Client: The target is a FeoA family protein from Clostridia, with this sequence: MLLSMVSLGEIKKIKELRGKDSVKSHLQSLGFLPGEKIEVISENPSGIILLIKSTKIAINKAMANKIVVE

The starting nanobody is: QVQLVETGGGLVQPGGSLRLSCTASGYTGRVVHLNWVRQAPGKGLEWLSGIDVRSGSTFYVDSVKGRFTISRDNAKNTLYLQMNSLQPDDTAVYFCAREVADGGQGIQRVYWGQGTQVTVSS

Predicted complex (target, then binder):
């Protein structure tokens, strides 16, 4: 499923990243790797705030649509 | 290293008002969004209000629209939340969150304060 479909408070695992190689590389440098746990901790009109590897990252909906979770 | 400190919480009666402040120290890049979020006892985080720094547009969740006003003072690196018509349901720890650009479009690192307690009780 796409990360944009994950509900507040759910914990999922990264399955794959989509999009341009530069975007994928940047996300990977922040810890977005296959098998890594990710939790949606906040939602707002601009996007979502995530917890991954003890780091809080905000992404917009377009970016969340590039992240496949399971 | 960015540190955020929320102040202005306290005990108020129903119908009362409080003004929260969040002062940032340190600088870590370009701020994209400024937010207020709260956590009521036994509940998850609830986003309340935000500012898009580029456009200056403000946003509110429906439950606080008309009662809460977000504002900022860039010279003081301070974010404010004016809270009016407070009710017991507004009792929570209030946090500010500062979203700072982290490389590519649509990705921000989030800095988060310790929170300030707001209690609305007669």
């Amino acid at each position: 499923m796409l990360l944009s479909m994950v509900s507040l408070g759910e914990i999922k695992k990264i399955k794959e990243l989509r999009g341009k190689d530069s975007v994928k590389s940047h996300l990977q440098s922040l810890g977005f790797l296959p098998g890594e746990k990710i939790e949606v901790i906040s939602e707002n009109p601009s996007g979502i705030i995530l917890l991954i590897k003890s780091t809080k990252i905000a992404i917009n909906k377009a970016m969340a649509n590039k992240i496949v979770v399971e | 290293q960015v540190q955020l400190v929320e102040t202005g919480g306290g005990l108020v009666q129903p119908g009362g008002s409080l003004r929260l402040s969040c002062t940032a120290s340190g600088y870590t890049g370009r701020v994209v969004h400024l937010n207020w979020v709260r956590q009521a006892p036994g509940k998850g985080l609830e986003w309340l209000s935000g500012i898009d720094v580029r456009s200056g547009s403000t946003f509110y969740v429906d439950s606080v629209k008309g009662r809460f006003t977000i504002s900022r003072d860039n010279a003081k690196n301070t974010l404010y939340l004016q809270m009016n018509s407070l009710q017991p349901d507004d009792t929570a720890v209030y946090f500010c969150a500062r979203e700072v650009a982290d490389g590519g479009q649509g990705i921000q690192r989030v800095y988060w304060g310790q929170g300030t307690q707001v209690t609305v009780s007669s």

Consultant: All the structures and binding outcomes here come from computation, not from experimental measurement.

Client: Numbering each chain sequentially, what does p.His33Ser/p.Asp102Asn/p.Gln105Val do to the nanobody?

Consultant: Predicted affinity falls, so the starting design stays. In that design, Asp102 hydrogen-bonds to target His26, while His33 and Gln105 only graze target Ser46 and Met63, respectively. The variant has no reliable pose, and no single mutation can be blamed.

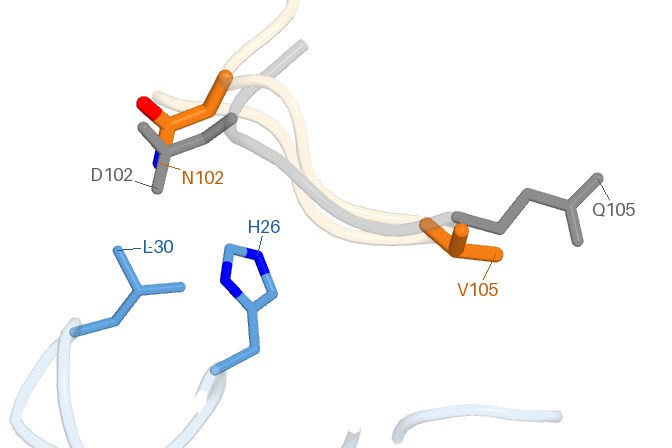
Binder mutations p.Asp102Asn/p.Gln105Val appear with target His26 and Leu30, with old side chains gray, new ones orange and target residues blue. The close-ups each come from a single predicted structure, whose polar contacts are dashed; a bond that most other predictions lack is treated as absent in the text.

Client: What about p.Gly106Thr/p.Gln108Glu, in CDR3?

Consultant: The modelled interaction gets far weaker. Binder Gly106 and Gln108 form backbone hydrogen bonds with target Asn60 and Ala58, respectively. The mutations may disturb this pairing, but the variant's placement is too uncertain to tell.

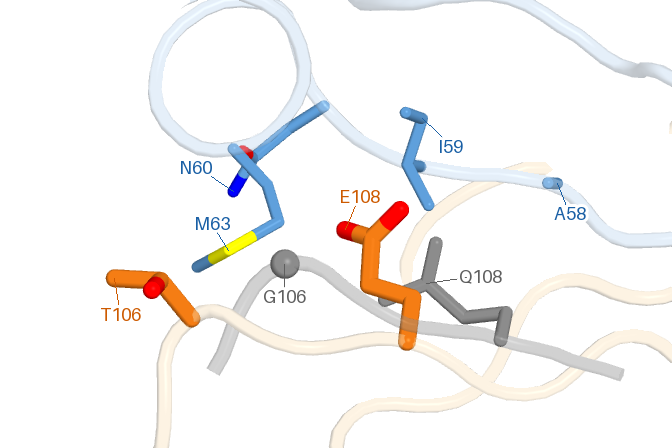
Binder p.Gly106Thr/p.Gln108Glu is shown with target Ala58, Ile59 and Asn60.

Client: And p.Glu99Gln, in the same loop?

Consultant: The predicted effect is about neutral, and the mutation is not kept. Like glutamate, Gln99 rests against target Ala58. It adds a hydrogen bond to target Asn44, and binder Gln108 now packs against Ala58 too, without evident benefit. The negative charge seems dispensable in this background.

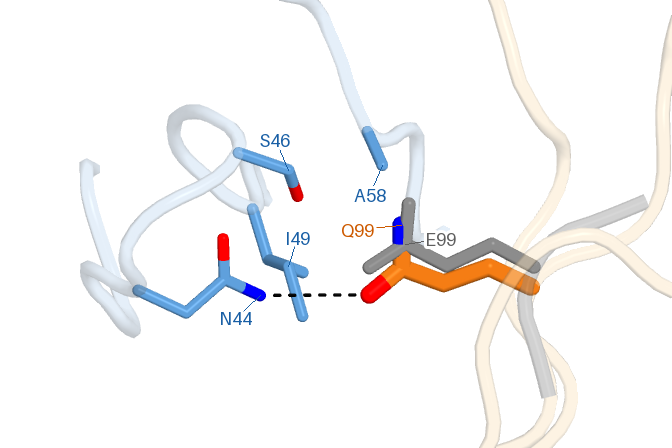
Binder p.Glu99Gln is shown with target Asn44, Ser46 and Ala58.

Client: How does p.His33Phe, in CDR1, fare?

Consultant: Predicted affinity rises sharply, making this the best design so far. Histidine only skims target Ser46, whereas phenylalanine lies against the target loop of Asn44, Pro45 and Ser46. Binder Asn35 gains a hydrogen bond to Asn44, and binder Glu99 bonds to Asn44 and Ser46, although framework Leu45 loses target Ile41. The nonpolar ring probably seats this loop better, aligning the polar partners around it.

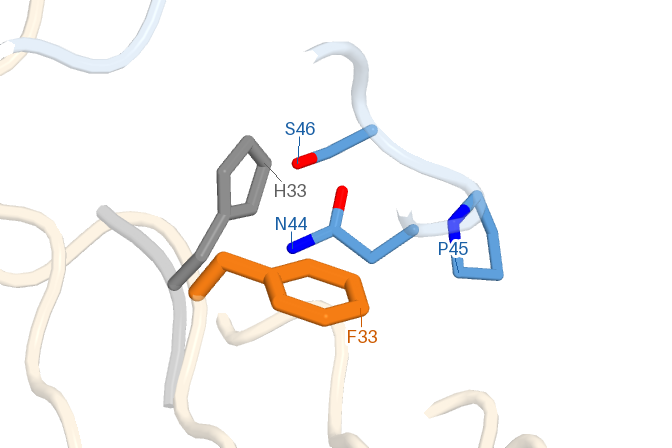
Binder p.His33Phe is shown with target Asn44, Pro45 and Ser46.

Client: With Phe33 in place, what does p.Phe33Ser/p.Asp102Arg/p.Gly106Trp do?

Consultant: This is expected to be a much weaker binder, with no dependable pose. Serine removes the ring covering the target loop, arginine replaces the aspartate bonded to target His26, and tryptophan adds bulk beside target Asn60. Any of these could contribute.

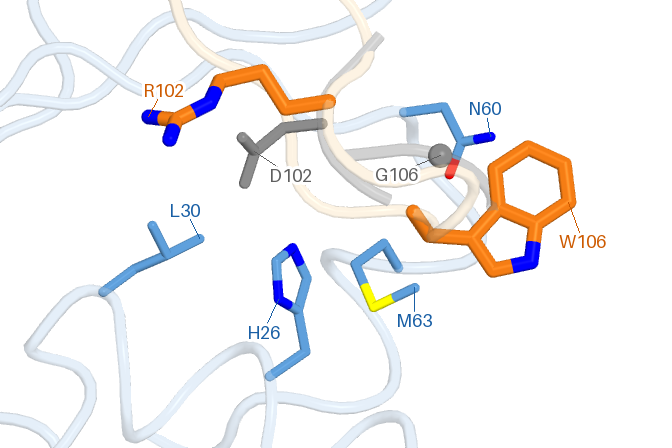
Binder p.Asp102Arg/p.Gly106Trp is laid onto the earlier design's pose, with target His26 and Asn60.

Client: What happens with p.Gln108Pro?

Consultant: The predicted effect is strongly negative. Binder Gln108 pairs its backbone with Ala58 on a target strand. Proline lacks an amide hydrogen and restricts the backbone, so it plausibly spoils that pairing, though no trustworthy pose confirms this.

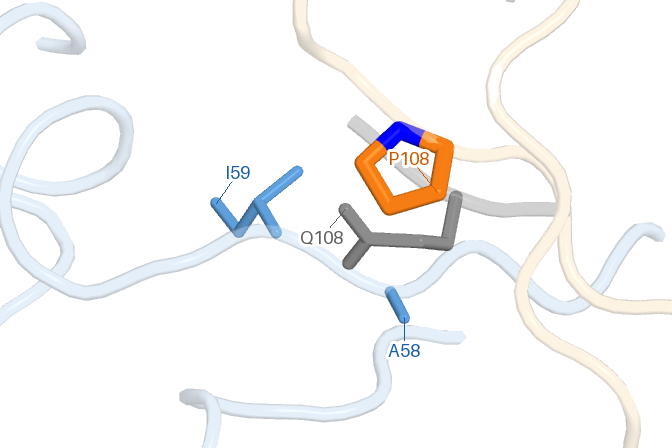
Binder p.Gln108Pro is shown with target Ala58 and Ile59.

Client: And p.Phe59Glu, in CDR2?

Consultant: Predicted affinity falls steeply. Both side chains touch target Pro45, so the contacts alone do not explain it. A charged carboxylate is probably a poor substitute for an aromatic face against proline's nonpolar ring.

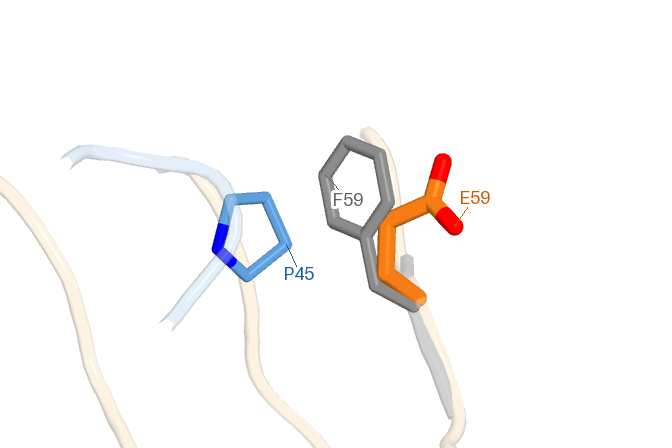
Binder p.Phe59Glu is shown with target Pro45.

Client: What comes of p.Glu99Leu/p.Arg109Trp/p.Val110Trp, all in CDR3?

Consultant: The modelled interaction gets much weaker, and the pose is unresolved. Leucine cannot reproduce Glu99's hydrogen bonds to target Asn44 and Ser46. Binder Arg109 makes only glancing contact, but Val110 nestles against target Ile49, Lys56, Ile57 and Ala58, where tryptophan may fit poorly. These effects cannot be separated.

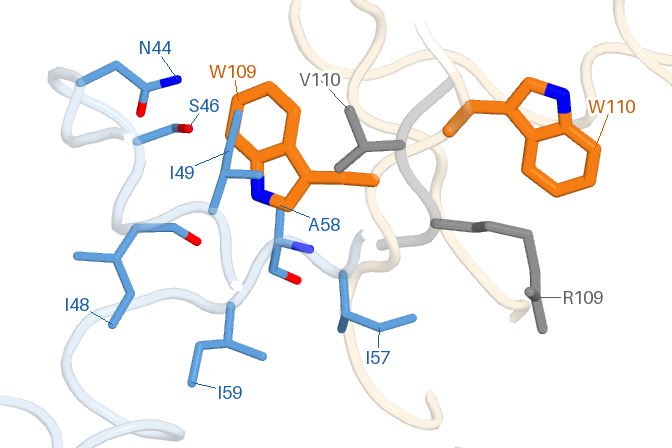
Binder p.Arg109Trp/p.Val110Trp is laid onto the earlier design's pose, with target Ile49, Ile57 and Ala58.

Client: How about p.Gln108Asp?

Consultant: A far weaker binder is expected, with no convincing placement. Aspartate could in principle keep glutamine's backbone bond to target Ala58. However, it tends to disfavor extended strands, and its charge may be costly so close to the interface.

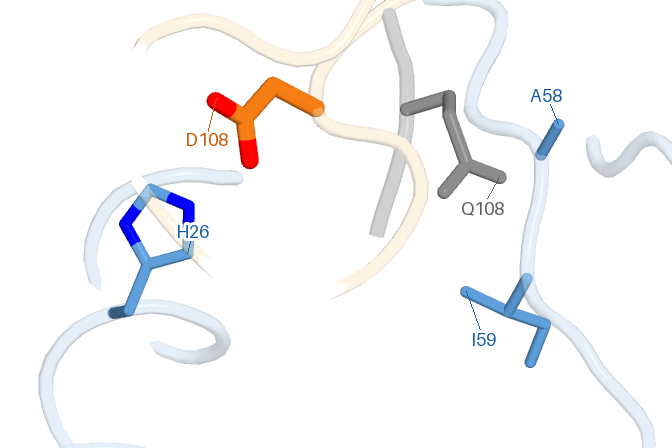
Binder p.Gln108Asp is laid onto the earlier design's pose, with target His26, Ala58 and Ile59.

Client: What does p.Gly106Trp/p.Arg109Gln/p.Val110Trp give?

Consultant: Predicted affinity falls a long way. Binder Gly106 and Val110 bond to the target backbone at Asn60 and Lys56, respectively. Large rings at both ends of that stretch might obstruct pairing, but the new contacts are uncertain, and losing Arg109 could also matter.

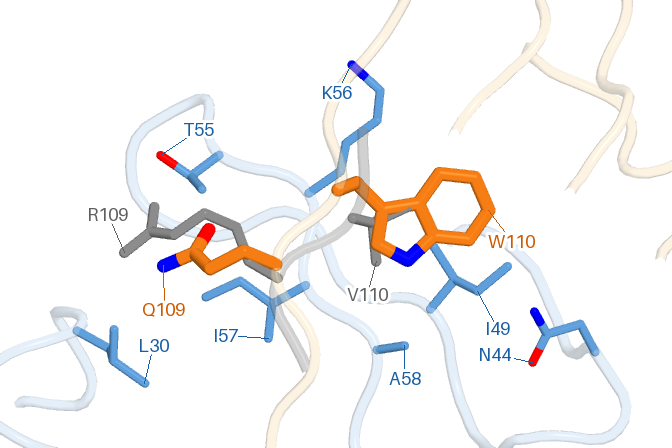
Binder p.Arg109Gln/p.Val110Trp is shown with target Ile49, Thr55, Lys56 and Ile57.

Client: And p.Glu99Leu/p.Gly104Thr/p.Gln108Val?

Consultant: The predicted effect is heavily negative, and no clear pose emerges. Binder Gly104 has no consistent target contact, though it may help CDR3 turn, and Gln108 pairs with target Ala58. Removing Glu99's bonds to target Asn44 and Ser46 is a plausible cause, but it is not isolated here.

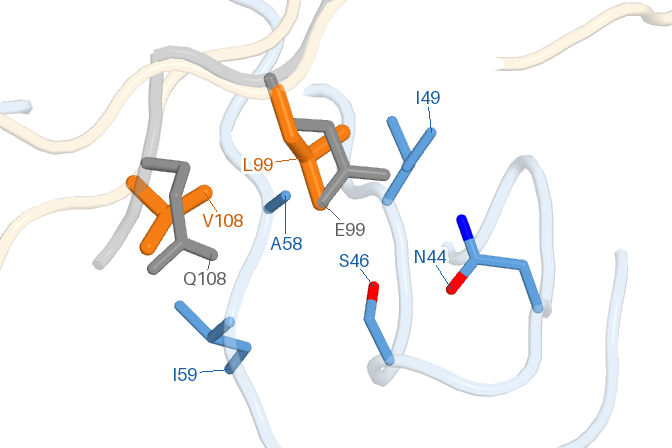
Binder p.Glu99Leu/p.Gln108Val is laid onto the earlier design's pose, with target Asn44, Ser46 and Ala58.

Client: What about p.Val110Tyr?

Consultant: Predicted affinity is essentially unchanged, so valine stays. Tyrosine keeps the backbone bond to target Lys56 and the packing against Ile49 and Lys56, but loses target Ile57 and Ala58. Framework Trp112 also loses Ile49. The position apparently tolerates a ring when the backbone pairing survives.

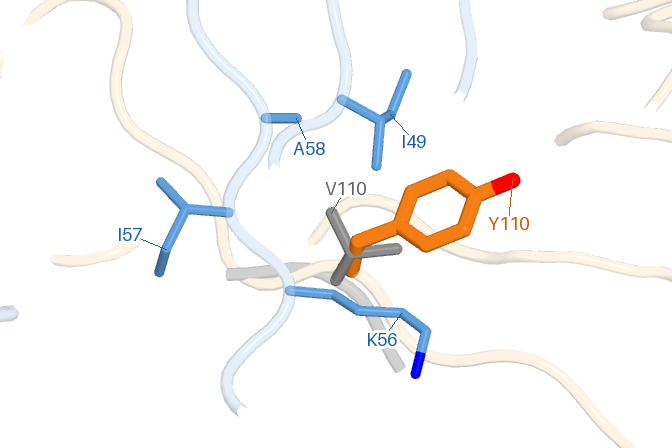
Binder p.Val110Tyr is shown with target Ile49, Lys56, Ile57 and Ala58.

Client: How does p.Gln105Phe/p.Gly106Asn/p.Gln108Ser compare?

Consultant: The modelled interaction gets stronger, and all three mutations join Phe33 in the best design so far. Where Gln105 merely brushes target Met63, Phe105 lies against target Ser22, Val23 and His26. Ser108 preserves the backbone bond to target Ala58, while Asn106 loses glycine's bond to target Asn60. The added packing may outweigh that loss, but the credit belongs to the set.

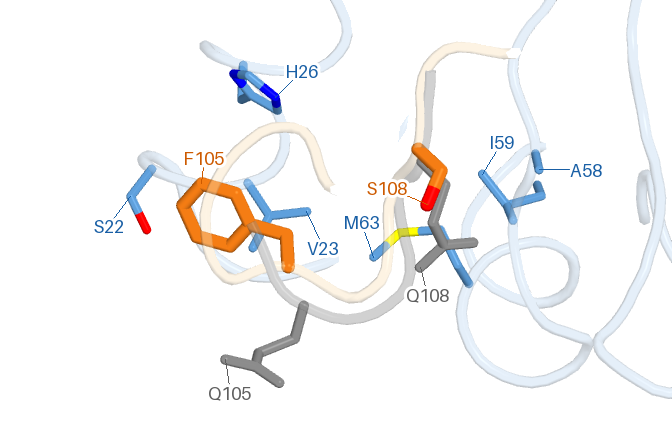
Binder p.Gln105Phe/p.Gln108Ser is shown with target Ser22, Val23, His26 and Ala58.

Client: From there, what does p.Phe59Leu do?

Consultant: It is expected to make a weaker binder. Leucine still meets target Pro45, but binder Phe33 loses its contact with target Asn44. Hydrophobicity alone seems insufficient, and a flat ring may support this loop better.

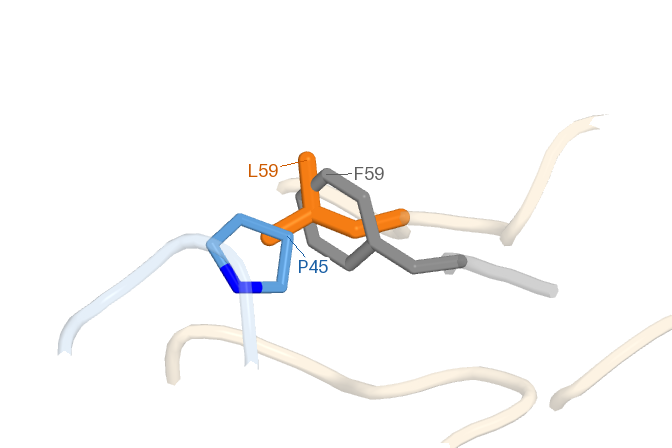
Binder p.Phe59Leu is shown with target Pro45.

Client: And p.Phe33Tyr/p.Phe59Asn/p.Ile107Met?

Consultant: There is a large fall in predicted affinity. Tyr33 retains target Asn44 and Ser46, and Asn59 retains target Pro45. In CDR3, Met107 keeps target Leu27 and Ile59 while trading Met63 for His26 and Leu30. These contacts offer no clear explanation, though a cost from losing the ring at 59 would match the other variants there.

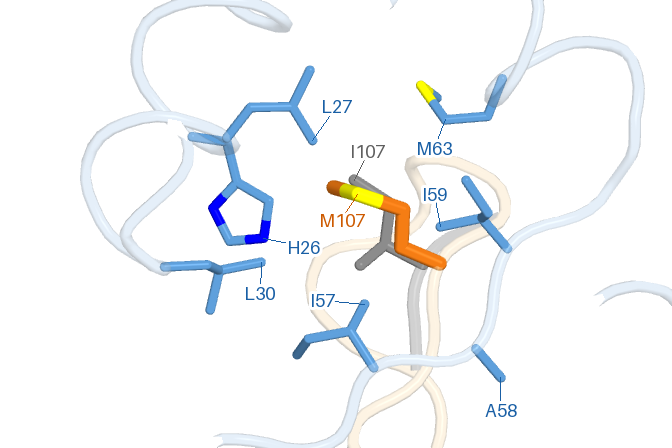
Binder p.Ile107Met is shown with target His26, Leu27, Leu30, Ile59 and Met63.

Client: What happens with p.Glu99Ile alone?

Consultant: The modelled interaction gets far weaker, leaving the pose in doubt. Binder Glu99 touches target Ala58 and hydrogen-bonds to Asn44 and Ser46, bonds that isoleucine's side chain cannot make. Given the neutral result with glutamine, polarity and reach probably matter more than charge.

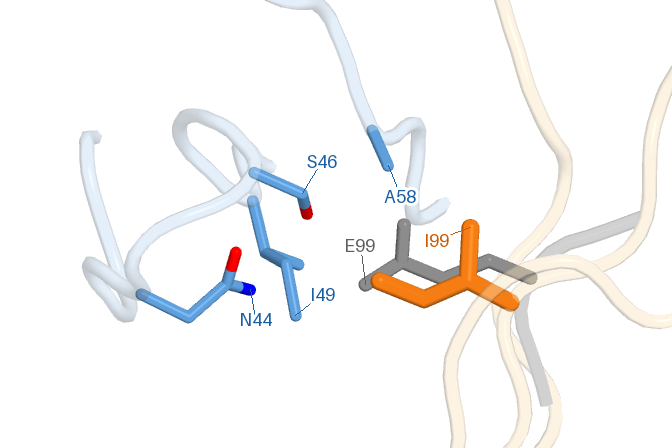
Binder p.Glu99Ile is shown with target Asn44, Ser46 and Ala58.

Client: What about p.Phe105Met/p.Ile107Phe?

Consultant: The predicted effect is strongly negative. Met105 gives up the packing against target Ser22, Val23 and His26. Phe107 keeps isoleucine's partners and adds target His26 and Leu30, while binder Asn106 gains target Met63. Touching more residues need not mean fitting better, and the rigid ring may strain CDR3, but neither mutation is tested alone.

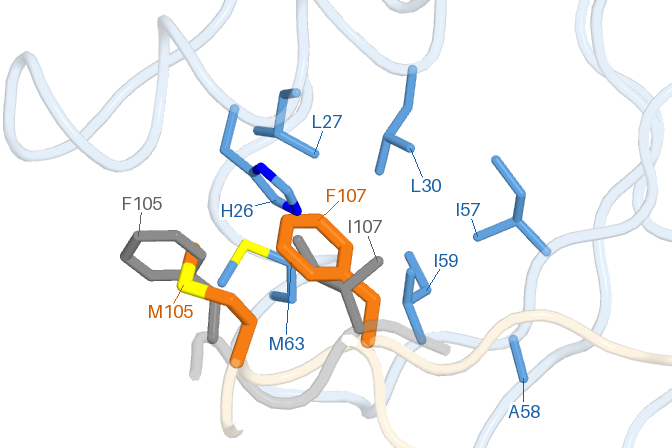
Binder p.Phe105Met/p.Ile107Phe is shown with target His26, Leu27, Leu30 and Met63.

Client: And p.Phe105Ile/p.Ser108Arg?

Consultant: Predicted affinity rises, and both mutations are kept. Ile105 loses phenylalanine's contacts and finds no steady replacement. Arg108 retains the backbone bond to target Ala58, packs against it, and hydrogen-bonds to both the side chain and backbone of target Ser46. Binder Asn106 now bonds to target Asn60, including backbone to backbone, and Asp102 packs against target His26. Arginine's reach plausibly helps by bridging strand and loop, though its share is not isolated.

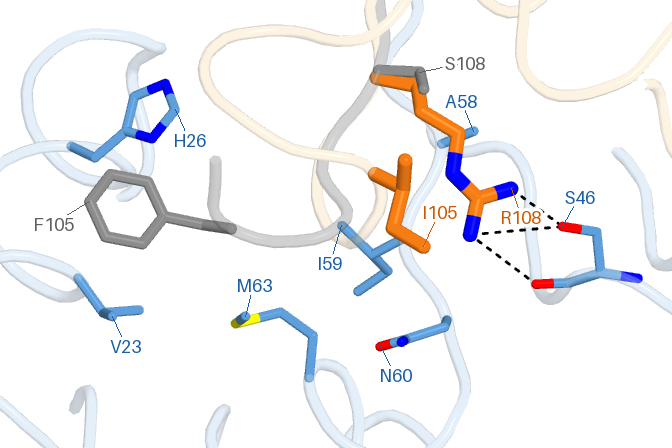
Binder p.Phe105Ile/p.Ser108Arg is shown with target His26, Ser46, Ala58 and Asn60.

Client: Which design is best overall?

Consultant: The one carrying p.His33Phe/p.Gln105Ile/p.Gly106Asn/p.Gln108Arg, expected to be a far stronger binder than the start: QVQLVETGGGLVQPGGSLRLSCTASGYTGRVVFLNWVRQAPGKGLEWLSGIDVRSGSTFYVDSVKGRFTISRDNAKNTLYLQMNSLQPDDTAVYFCAREVADGGINIRRVYWGQGTQVTVSS

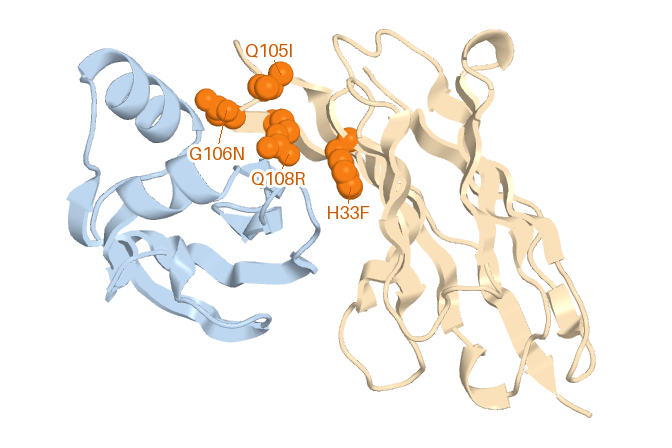
The whole final complex shows the target in pale blue and the binder in pale orange, with side chains that differ from the start as orange spheres.

Client: What does this target want from a binder?

Consultant: The predictions favor a CDR3 whose backbone at 106, 108 and 110 pairs with target Asn60, Ala58 and Lys56. Asparagine, arginine and valine serve there, and tyrosine is tolerated at 110. Binder Ile107 supplies aliphatic packing against target Leu27, Ile59 and Met63, while Asp102 bonds to target His26. Position 105 need not make contact.

Around the target loop from Asn44 to Ser46, they favor phenylalanine at binder positions 33 and 59, with hydrogen-bonding side chains at 35 and 99. Framework Trp47 also covers that loop, and Trp112 rests on target Ile49 and Lys56.

The predictions argue against proline or aspartate at 108, isoleucine at 99, and giving up the ring at 59. Tryptophan at 106 or 110 and replacements for Ile107 also look unfavorable, although that evidence comes only from combined mutations.